The starting design is a 90-residue helical minibinder directed at a DUF3168 domain-containing protein.

Target sequence: MIEEVILNYLRENAFSCYMSMPEKPSGNFCILEKTGDSPDEGIYTAMLAVQSYGSSDFSAAQLSHFVVQAMLDADTLPEIVSCDLVTEYNFPDTTRKRPRYQAVFSITHY

Starting binder sequence: ESELFRRLDSPPELSVRDFLDLAKLARQVIRAARRASKDPVVRADFADNDQSLRNGEKVADKMSERGRRRSPRFNFEGLLTLLRAVRAEQ

Backbone model:
Amino acid sequence: MIEEVILNYLRENAFSCYMSMPEKPSGNFCILEKTGDSPDEGIYTAMLAVQSYGSSDFSAAQLSHFVVQAMLDADTLPEIVSCDLVTEYNFPDTTRKRPRYQAVFSITHY
Amino acid sequence: ESELFRRLDSPPELSVRDFLDLAKLARQVIRAARRASKDPVVRADFADNDQSLRNGEKVADKMSERGRRRSPRFNFEGLLTLLRAVRAEQ
């Protein structure tokens, strides 16, 4: 699945990335969420959100910046045709009271 | 410490090698500044920045493997602001 491909890619870049909130998160980390996937003649367009957590807005933004830089290079993967940044914004986790940034990507993949 | 400030005052487009050199130096300064601060929020923020620079080192290595000449960008101005705040505590 494309979200697992991206998870492994981000982990290869040393991001602490998960598909759901870890029970005892340590340091900064990312949560990956696929919000949609649409087939068109053997090519798929997926919408993927990467939520970057840090101990401050500054730390979350810095992590998100590097996530974006890594994701814009994800088209080096054989499964991926293109990966484009749709939006990035400050998106604090008010339920957990944690600073967080969200970056949303549009991924065209096989 | 003075070497880091000097190199960060003029942050042009960095080669991958220049970024890696600065990241290594910045991580050393961050670890020292973290040890000097008693504020747990500041200490956590420096730990996060250390990890972010490690992530940047990995991204830069990948870009070099692809033949890209540009390095990933890092908010060094924000880092300098944090480091100056720790120095003012001392």

All structures and effects described here are model predictions, untested by experiment.

The binder lays helix 3 along the target. At one end, its D45 and D48 hydrogen-bond to a polar patch formed by target N28, S55, S56 and S59. At the other, its R66 and the loop residue R68 form salt bridges with target D73. Helices 2 and 4 help cover the target's aromatic F58 and F66. This design is the first lead, and each mutant is built on, and compared with, the current lead.

## Mutant 1: D45S/R68H

Binder D45 hydrogen-bonds to target S56 and S59, while binder R68 pairs with target D73. Probably, D45S/R68H leaves the binder holding the target less tightly. No reliable bound structure emerges. Serine is shorter and histidine mostly neutral, so either end of the interface may suffer.

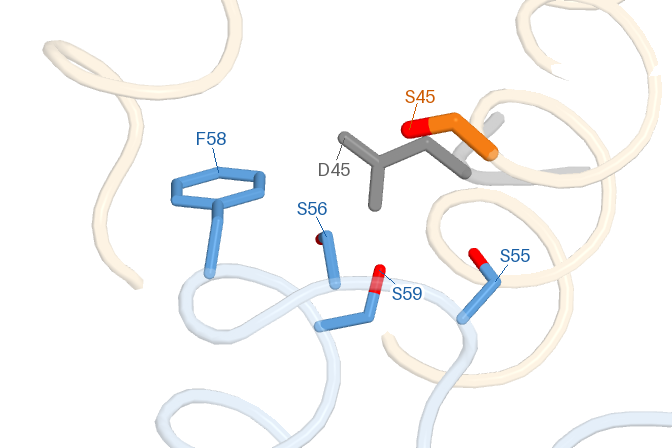
D45S beside target S55, S56, F58 and S59, with the old side chain gray, the new one orange and target residues blue. These views use one predicted model apiece and draw its polar contacts as dashes; a bond that most other predictions lack is treated as absent in the text.

## Mutant 2: K58E/F74V

Binder K58 rests against target N13, and binder F74 against target Q62 and F66. In the model, K58E/F74V hurts binding. The mutant's placement is uncertain, and the charge reversal cannot be separated from the loss of the ring.

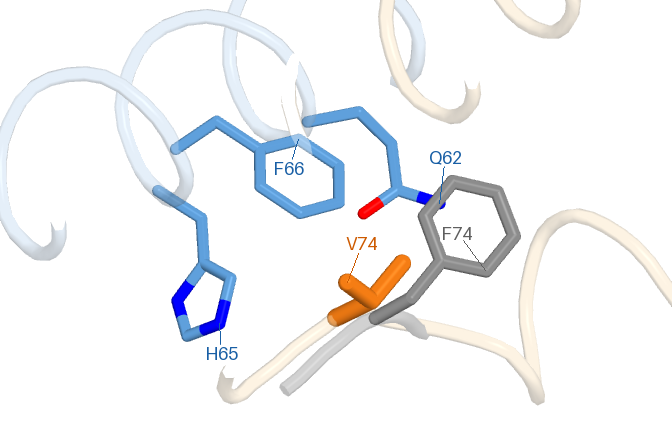
F74V overlaid on the lead's pose, with target Q62, H65 and F66.

## Mutant 3: K62Q/M63R

In helix 3, K62 contacts target N13 and M63 only grazes target D73. Under K62Q/M63R, predicted affinity moves downward. Arginine near an aspartate looks attractive, but there is no dependable complex to show a pairing or explain the decline.

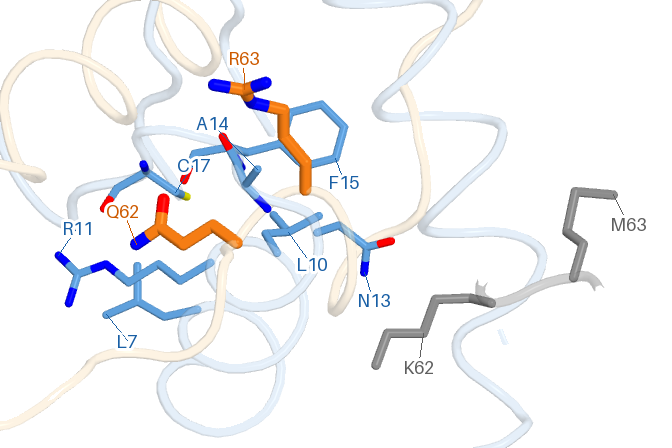
K62Q/M63R superposed on the lead, with target residues including N13, A14 and F15.

## Mutant 4: A44V/K58L

Binder A44 brushes target S55, and binder K58 lies against target N13. A44V/K58L is expected to loosen binding. The model cannot settle on a docking, perhaps because both substitutions put greasier groups beside polar parts of the target.

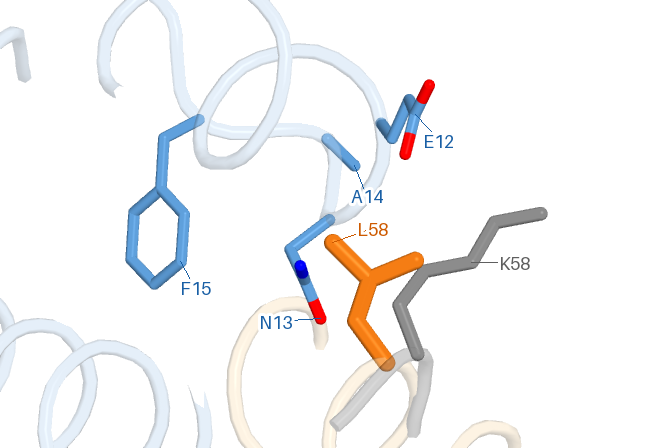
K58L in the lead's pose, near target E12, N13, A14 and F15.

## Mutant 5: G56A

G56, in binder helix 3, makes marginal contact with target F66. When binding is computed, G56A hurts it. The bound arrangement becomes unclear. One inference is that even a methyl group crowds the place where the helix passes this ring.

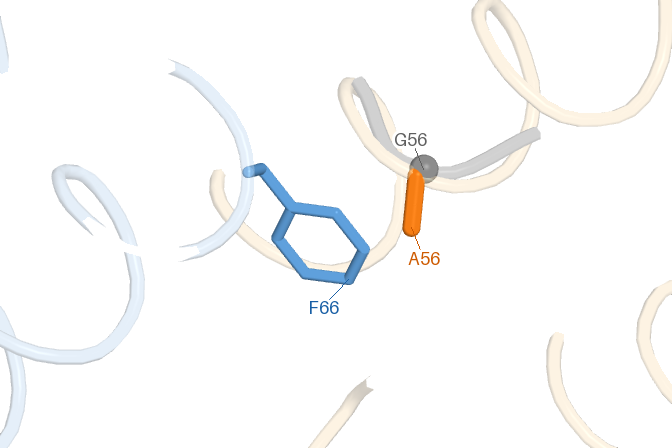
G56A overlaid on the lead beside target F66.

## Mutant 6: A44I/N75V

Binder A44 just reaches target S55. Binder N75 leans on target F58 and hydrogen-bonds through its backbone to target Q62. With A44I/N75V, modelled affinity falls. Either branched side chain might fit poorly, but no trustworthy structure is available to distinguish them.

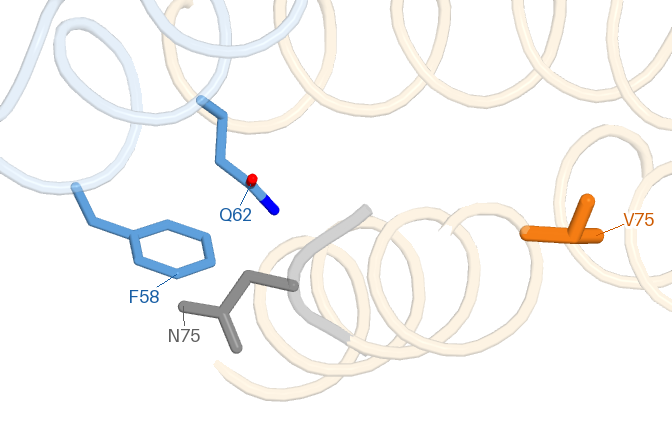
N75V placed in the lead's pose, with target F58 and Q62.

## Mutant 7: K58D/R68V

Binder K58 touches target N13, and binder R68 forms a salt bridge with target D73. K58D/R68V probably weakens binding, according to the model, which finds no convincing placement. Valine cannot keep the salt bridge, and the new aspartate may be unwelcome near target E12.

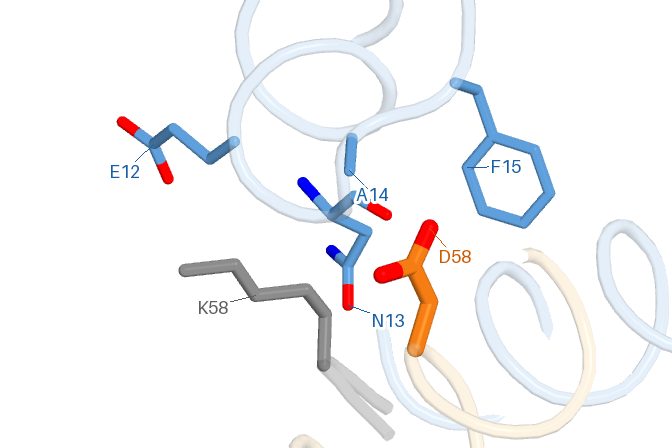
K58D superposed on the lead, alongside target E12, N13, A14 and F15.

## Mutant 8: D48L/R66Y

Binder D48 hydrogen-bonds to target N28 and S55 and sits against S59. Binder R66 pairs with target D73 and D75 and touches T76. In the calculation, D48L/R66Y hurts binding and leaves the docking unresolved. Losing either the carboxylate's hydrogen bonds or the arginine's charge could account for this.

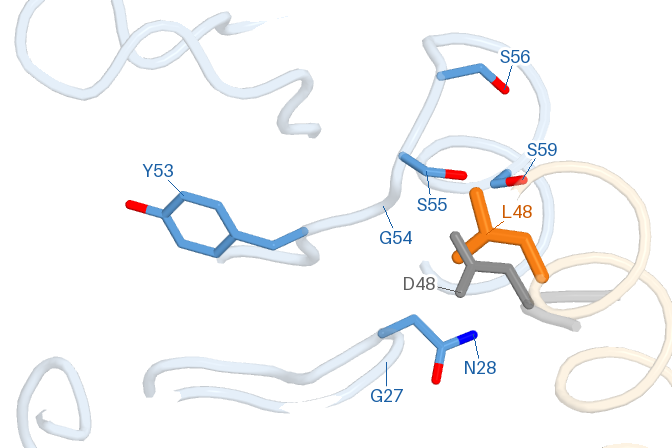
D48L in the lead's pose, among target residues including N28, S55, S56 and S59.

## Mutant 9: F19L

F19 reaches from binder helix 2 to target F66. Under F19L, computed affinity drops. No clear binding mode remains. Leucine is still hydrophobic, which suggests that the reach or flat face of the ring matters here.

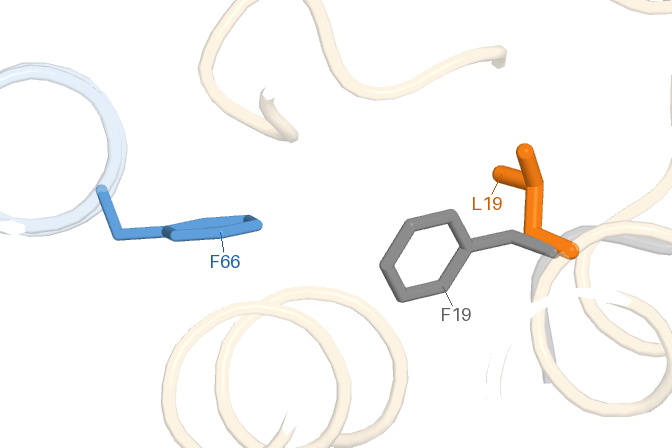
F19L overlaid on the lead next to target F66.

## Mutant 10: D45T/R73Y

Binder D45 hydrogen-bonds to target S56 and S59, and the backbone of binder R73 to target H65. D45T/R73Y is predicted to leave the binder less tightly bound, in an uncertain position. Threonine may be a poor stand-in for a carboxylate among serines, though the tyrosine could also be responsible.

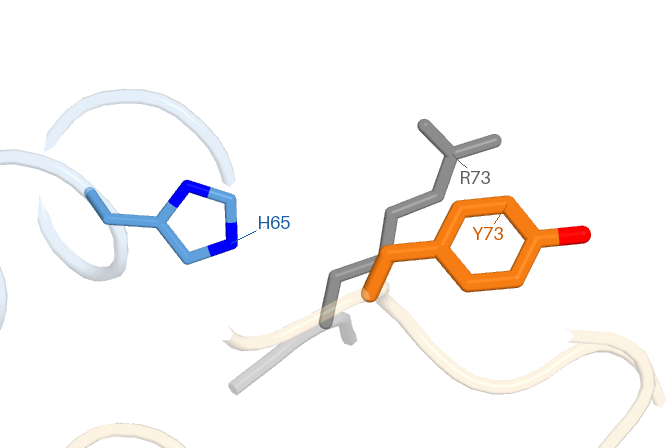
R73Y superposed on the lead, with target H65.

## Mutant 11: N75S

Binder N75 contacts target F58, and its backbone bonds to target Q62. Evaluated in the model, N75S hurts binding. There is no reliable complex to explain why. Serine could in principle keep a backbone bond, so a change in local packing or conformation is possible.

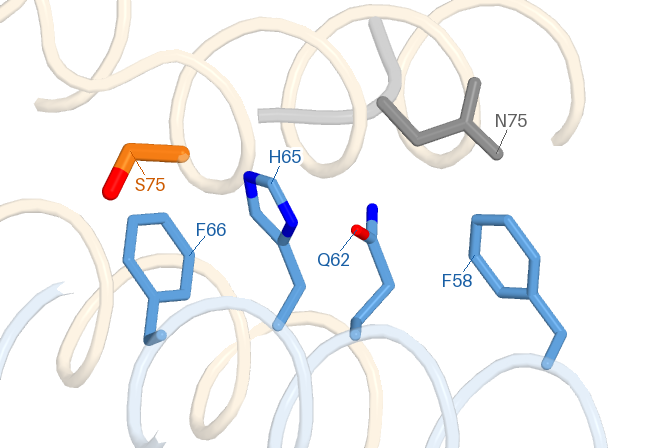
N75S in the lead's pose, with target F58, Q62, H65 and F66.

## Mutant 12: R66H

Binder R66 lies across target D73 and T76, forming salt bridges with D73 and D75. Under R66H, expected affinity declines, and the docking is poorly defined. Histidine probably lacks the length and steady positive charge that suit this acidic patch.

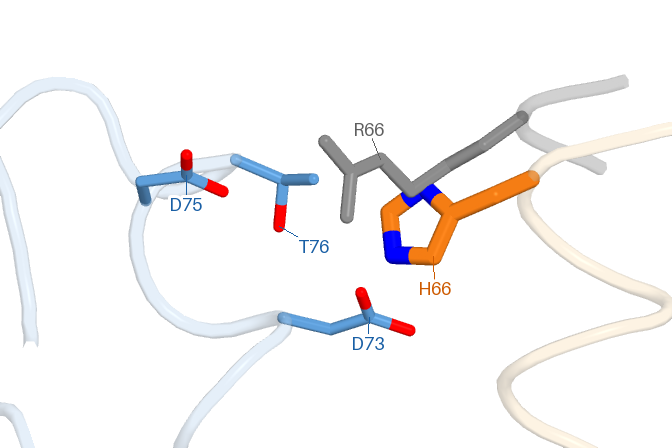
R66H overlaid on the lead near target D73, D75 and T76.

## Mutant 13: K62R/N75G

Binder K62 touches target N13, while binder N75 meets target F58 and Q62. By prediction, K62R/N75G leaves the binder holding the target more tightly, and it becomes the current lead.

R62 now rests on target Y9 and forms a salt bridge with target E12, while G75 only skims target F66 and Q69. Binder D48 gains a hydrogen bond to target S59, and binder N55 bonds to the backbone of target N13 and A14. In exchange, binder R66, P72 and F74 lose their respective interactions with target D75, F66 and Q62. Arginine's flat, charged tip plausibly suits an aromatic ring beside an acid, and glycine may let helix 4 resettle. Neither substitution is tested alone.

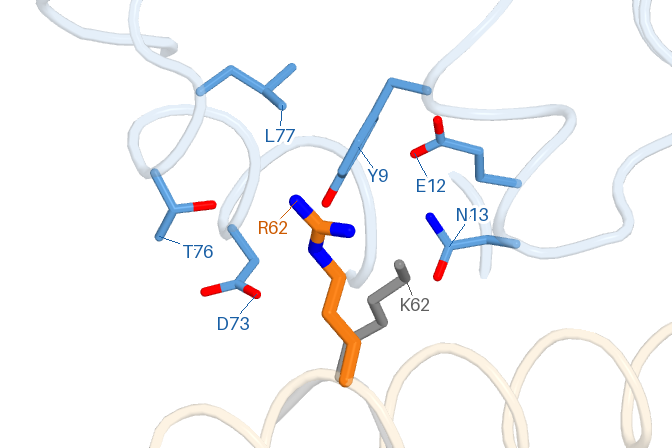
K62R with target Y9, E12, N13, D73, T76 and L77.

## Mutant 14: V29R/F74T

In the current lead, neither V29 in helix 2 nor F74 in helix 4 keeps a consistent contact with the target. Modelling finds that V29R/F74T helps binding greatly, and both substitutions are carried forward.

T74 hydrogen-bonds to the backbone of target H65 and fits against target V68 and Q69. Binder F19 also gains contact with target Q69, binder S71 hydrogen-bonds to it, and binder P72 meets target L72. Binder R62 leaves target Y9, and the backbone bond from binder D45 to target S55 disappears. Threonine's hydroxyl and methyl seem well matched to this partly polar surface. R29 has no lasting target contact, but an indirect contribution cannot be excluded.

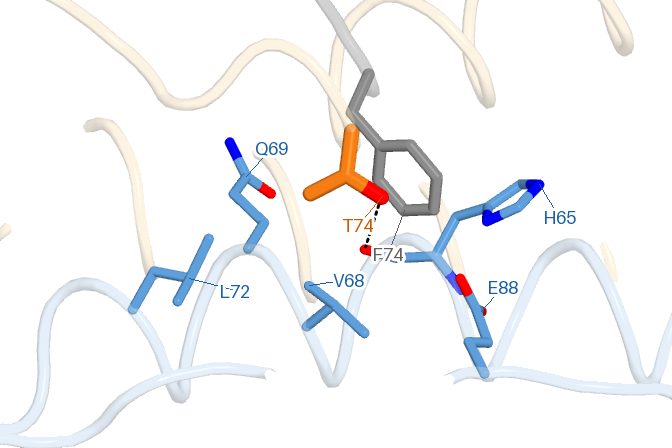
F74T with target H65, V68, Q69, L72 and E88.

## Mutant 15: D45L/L53Q

Binder D45 now hydrogen-bonds to target S55, S56 and S59, and binder L53 presses on target F66. D45L/L53Q is expected to leave binding far weaker. No credible docking is found. Both substitutions look mismatched, with a hydrocarbon facing serines and a polar amide replacing a hydrophobic contact.

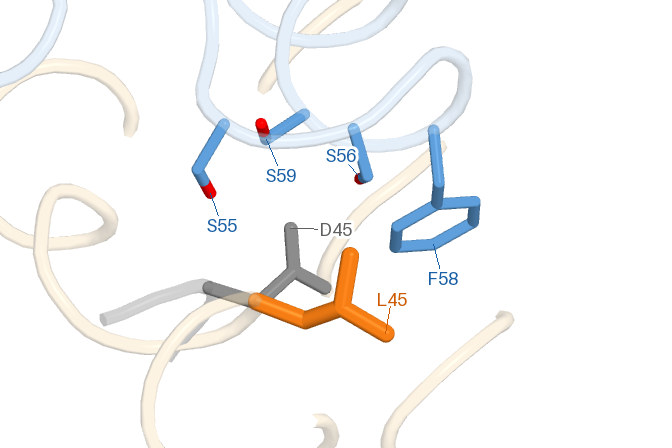
D45L superposed on the lead, with target S55, S56, F58 and S59.

## Mutant 16: A44T/N49F

Binder A44 lightly touches target S55, and binder N49 lies against target F58. As computed, A44T/N49F hurts binding. T44 remains peripheral, and F49 contacts target F58 and S59. However, binder D45 loses its bond to target S59, and binder D48 and F19 lose packing against target N28 and Q69, respectively. The larger ring may disturb the neighbouring polar network.

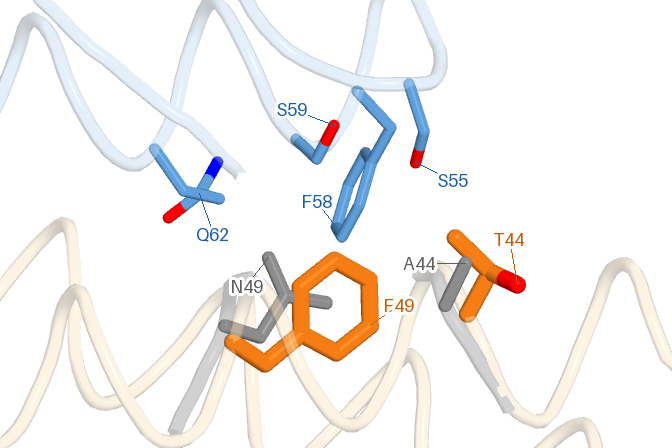
A44T/N49F with target S55, F58, S59 and Q62.

## Mutant 17: S52L/K58P

Binder S52 hydrogen-bonds to target N28 and touches target F66, while binder K58 contacts target N13 and A14. Under S52L/K58P, predicted affinity falls sharply, with no well-defined complex. Leucine replaces a hydroxyl with bulk, and proline likely distorts the main binding helix. Either could be enough.

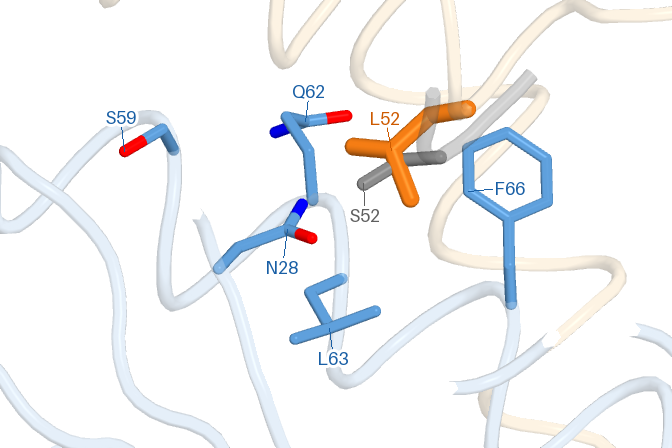
S52L in the lead's pose, with target N28, S59, Q62, L63 and F66.

## Mutant 18: A85V

A85, in binder helix 4, sits against target F58. In the model, A85V tightens binding, and it joins the current lead. V85 keeps the same partner, with no contact changes elsewhere. Its extra methyl groups probably cover the ring more fully.

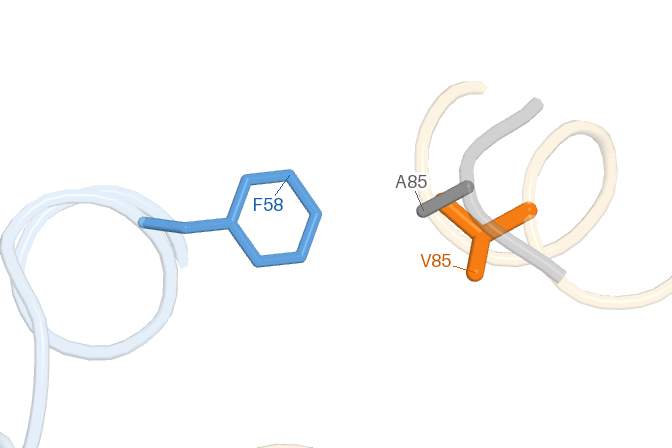
A85V beside target F58.

## Mutant 19: D48E/G67S

Binder D48 hydrogen-bonds to target N28, S55 and S59, whereas G67, in a binder loop, has no persistent target contact. The calculation has D48E/G67S hurting binding severely, and the binder cannot be placed reliably. Glutamate keeps the charge but may be too long for the network. The loop might also depend on glycine's flexibility.

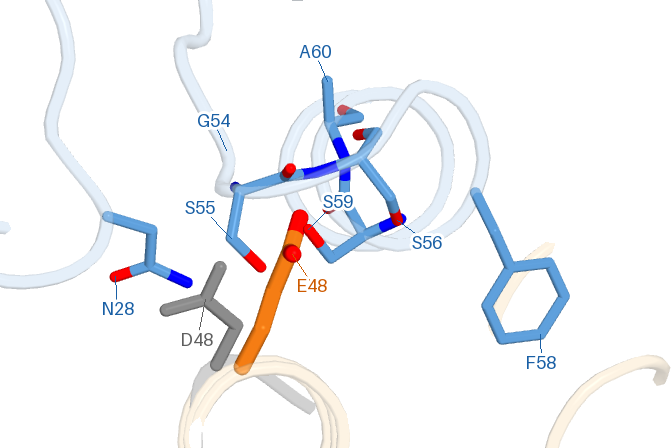
D48E overlaid on the lead, with target residues including N28, S55, S56 and S59.

## The resulting design

The best design overall is mutant 18, which carries V29R/K62R/F74T/N75G/A85V. It is predicted to bind far better than the starting design, and its interface is modelled with confidence.

Final binder sequence: ESELFRRLDSPPELSVRDFLDLAKLARQRIRAARRASKDPVVRADFADNDQSLRNGEKVADRMSERGRRRSPRTGFEGLLTLLRVVRAEQ

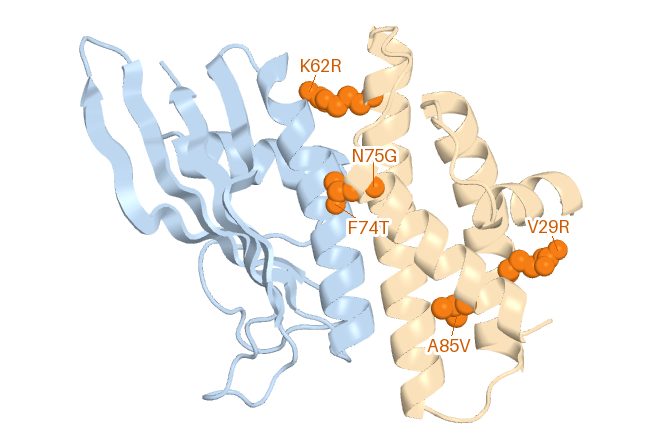
The whole final complex, with the target pale blue, the binder pale orange and side chains that differ from the start as orange spheres.

## What the target wants from a binder

The predictions favor short polar side chains facing target N28 and the serine patch: aspartate at binder positions 45 and 48, and serine at 52. Every mutant replacing one of these fares worse, although each also carries another substitution. Farther along, they favor arginine at binder 62 for target E12 and Y9 (a contact present again in the final model), and at 66 and 68 for target D73. Of these arginines, only R66 is tested alone.

Around target F66, the preferred binder residues are phenylalanine at 19, glycine at 56 and, less certainly, leucine at 53. Against target F58, valine at binder 85 does better than alanine. Threonine at binder 74 suits the surface at target H65, V68 and Q69, with glycine beside it at 75, though both arrive in paired substitutions.

The models argue against hydrophobic or longer residues in the polar network, removing positive charge near target D73, adding bulk at binder 56 and probably 49, and putting proline in helix 3.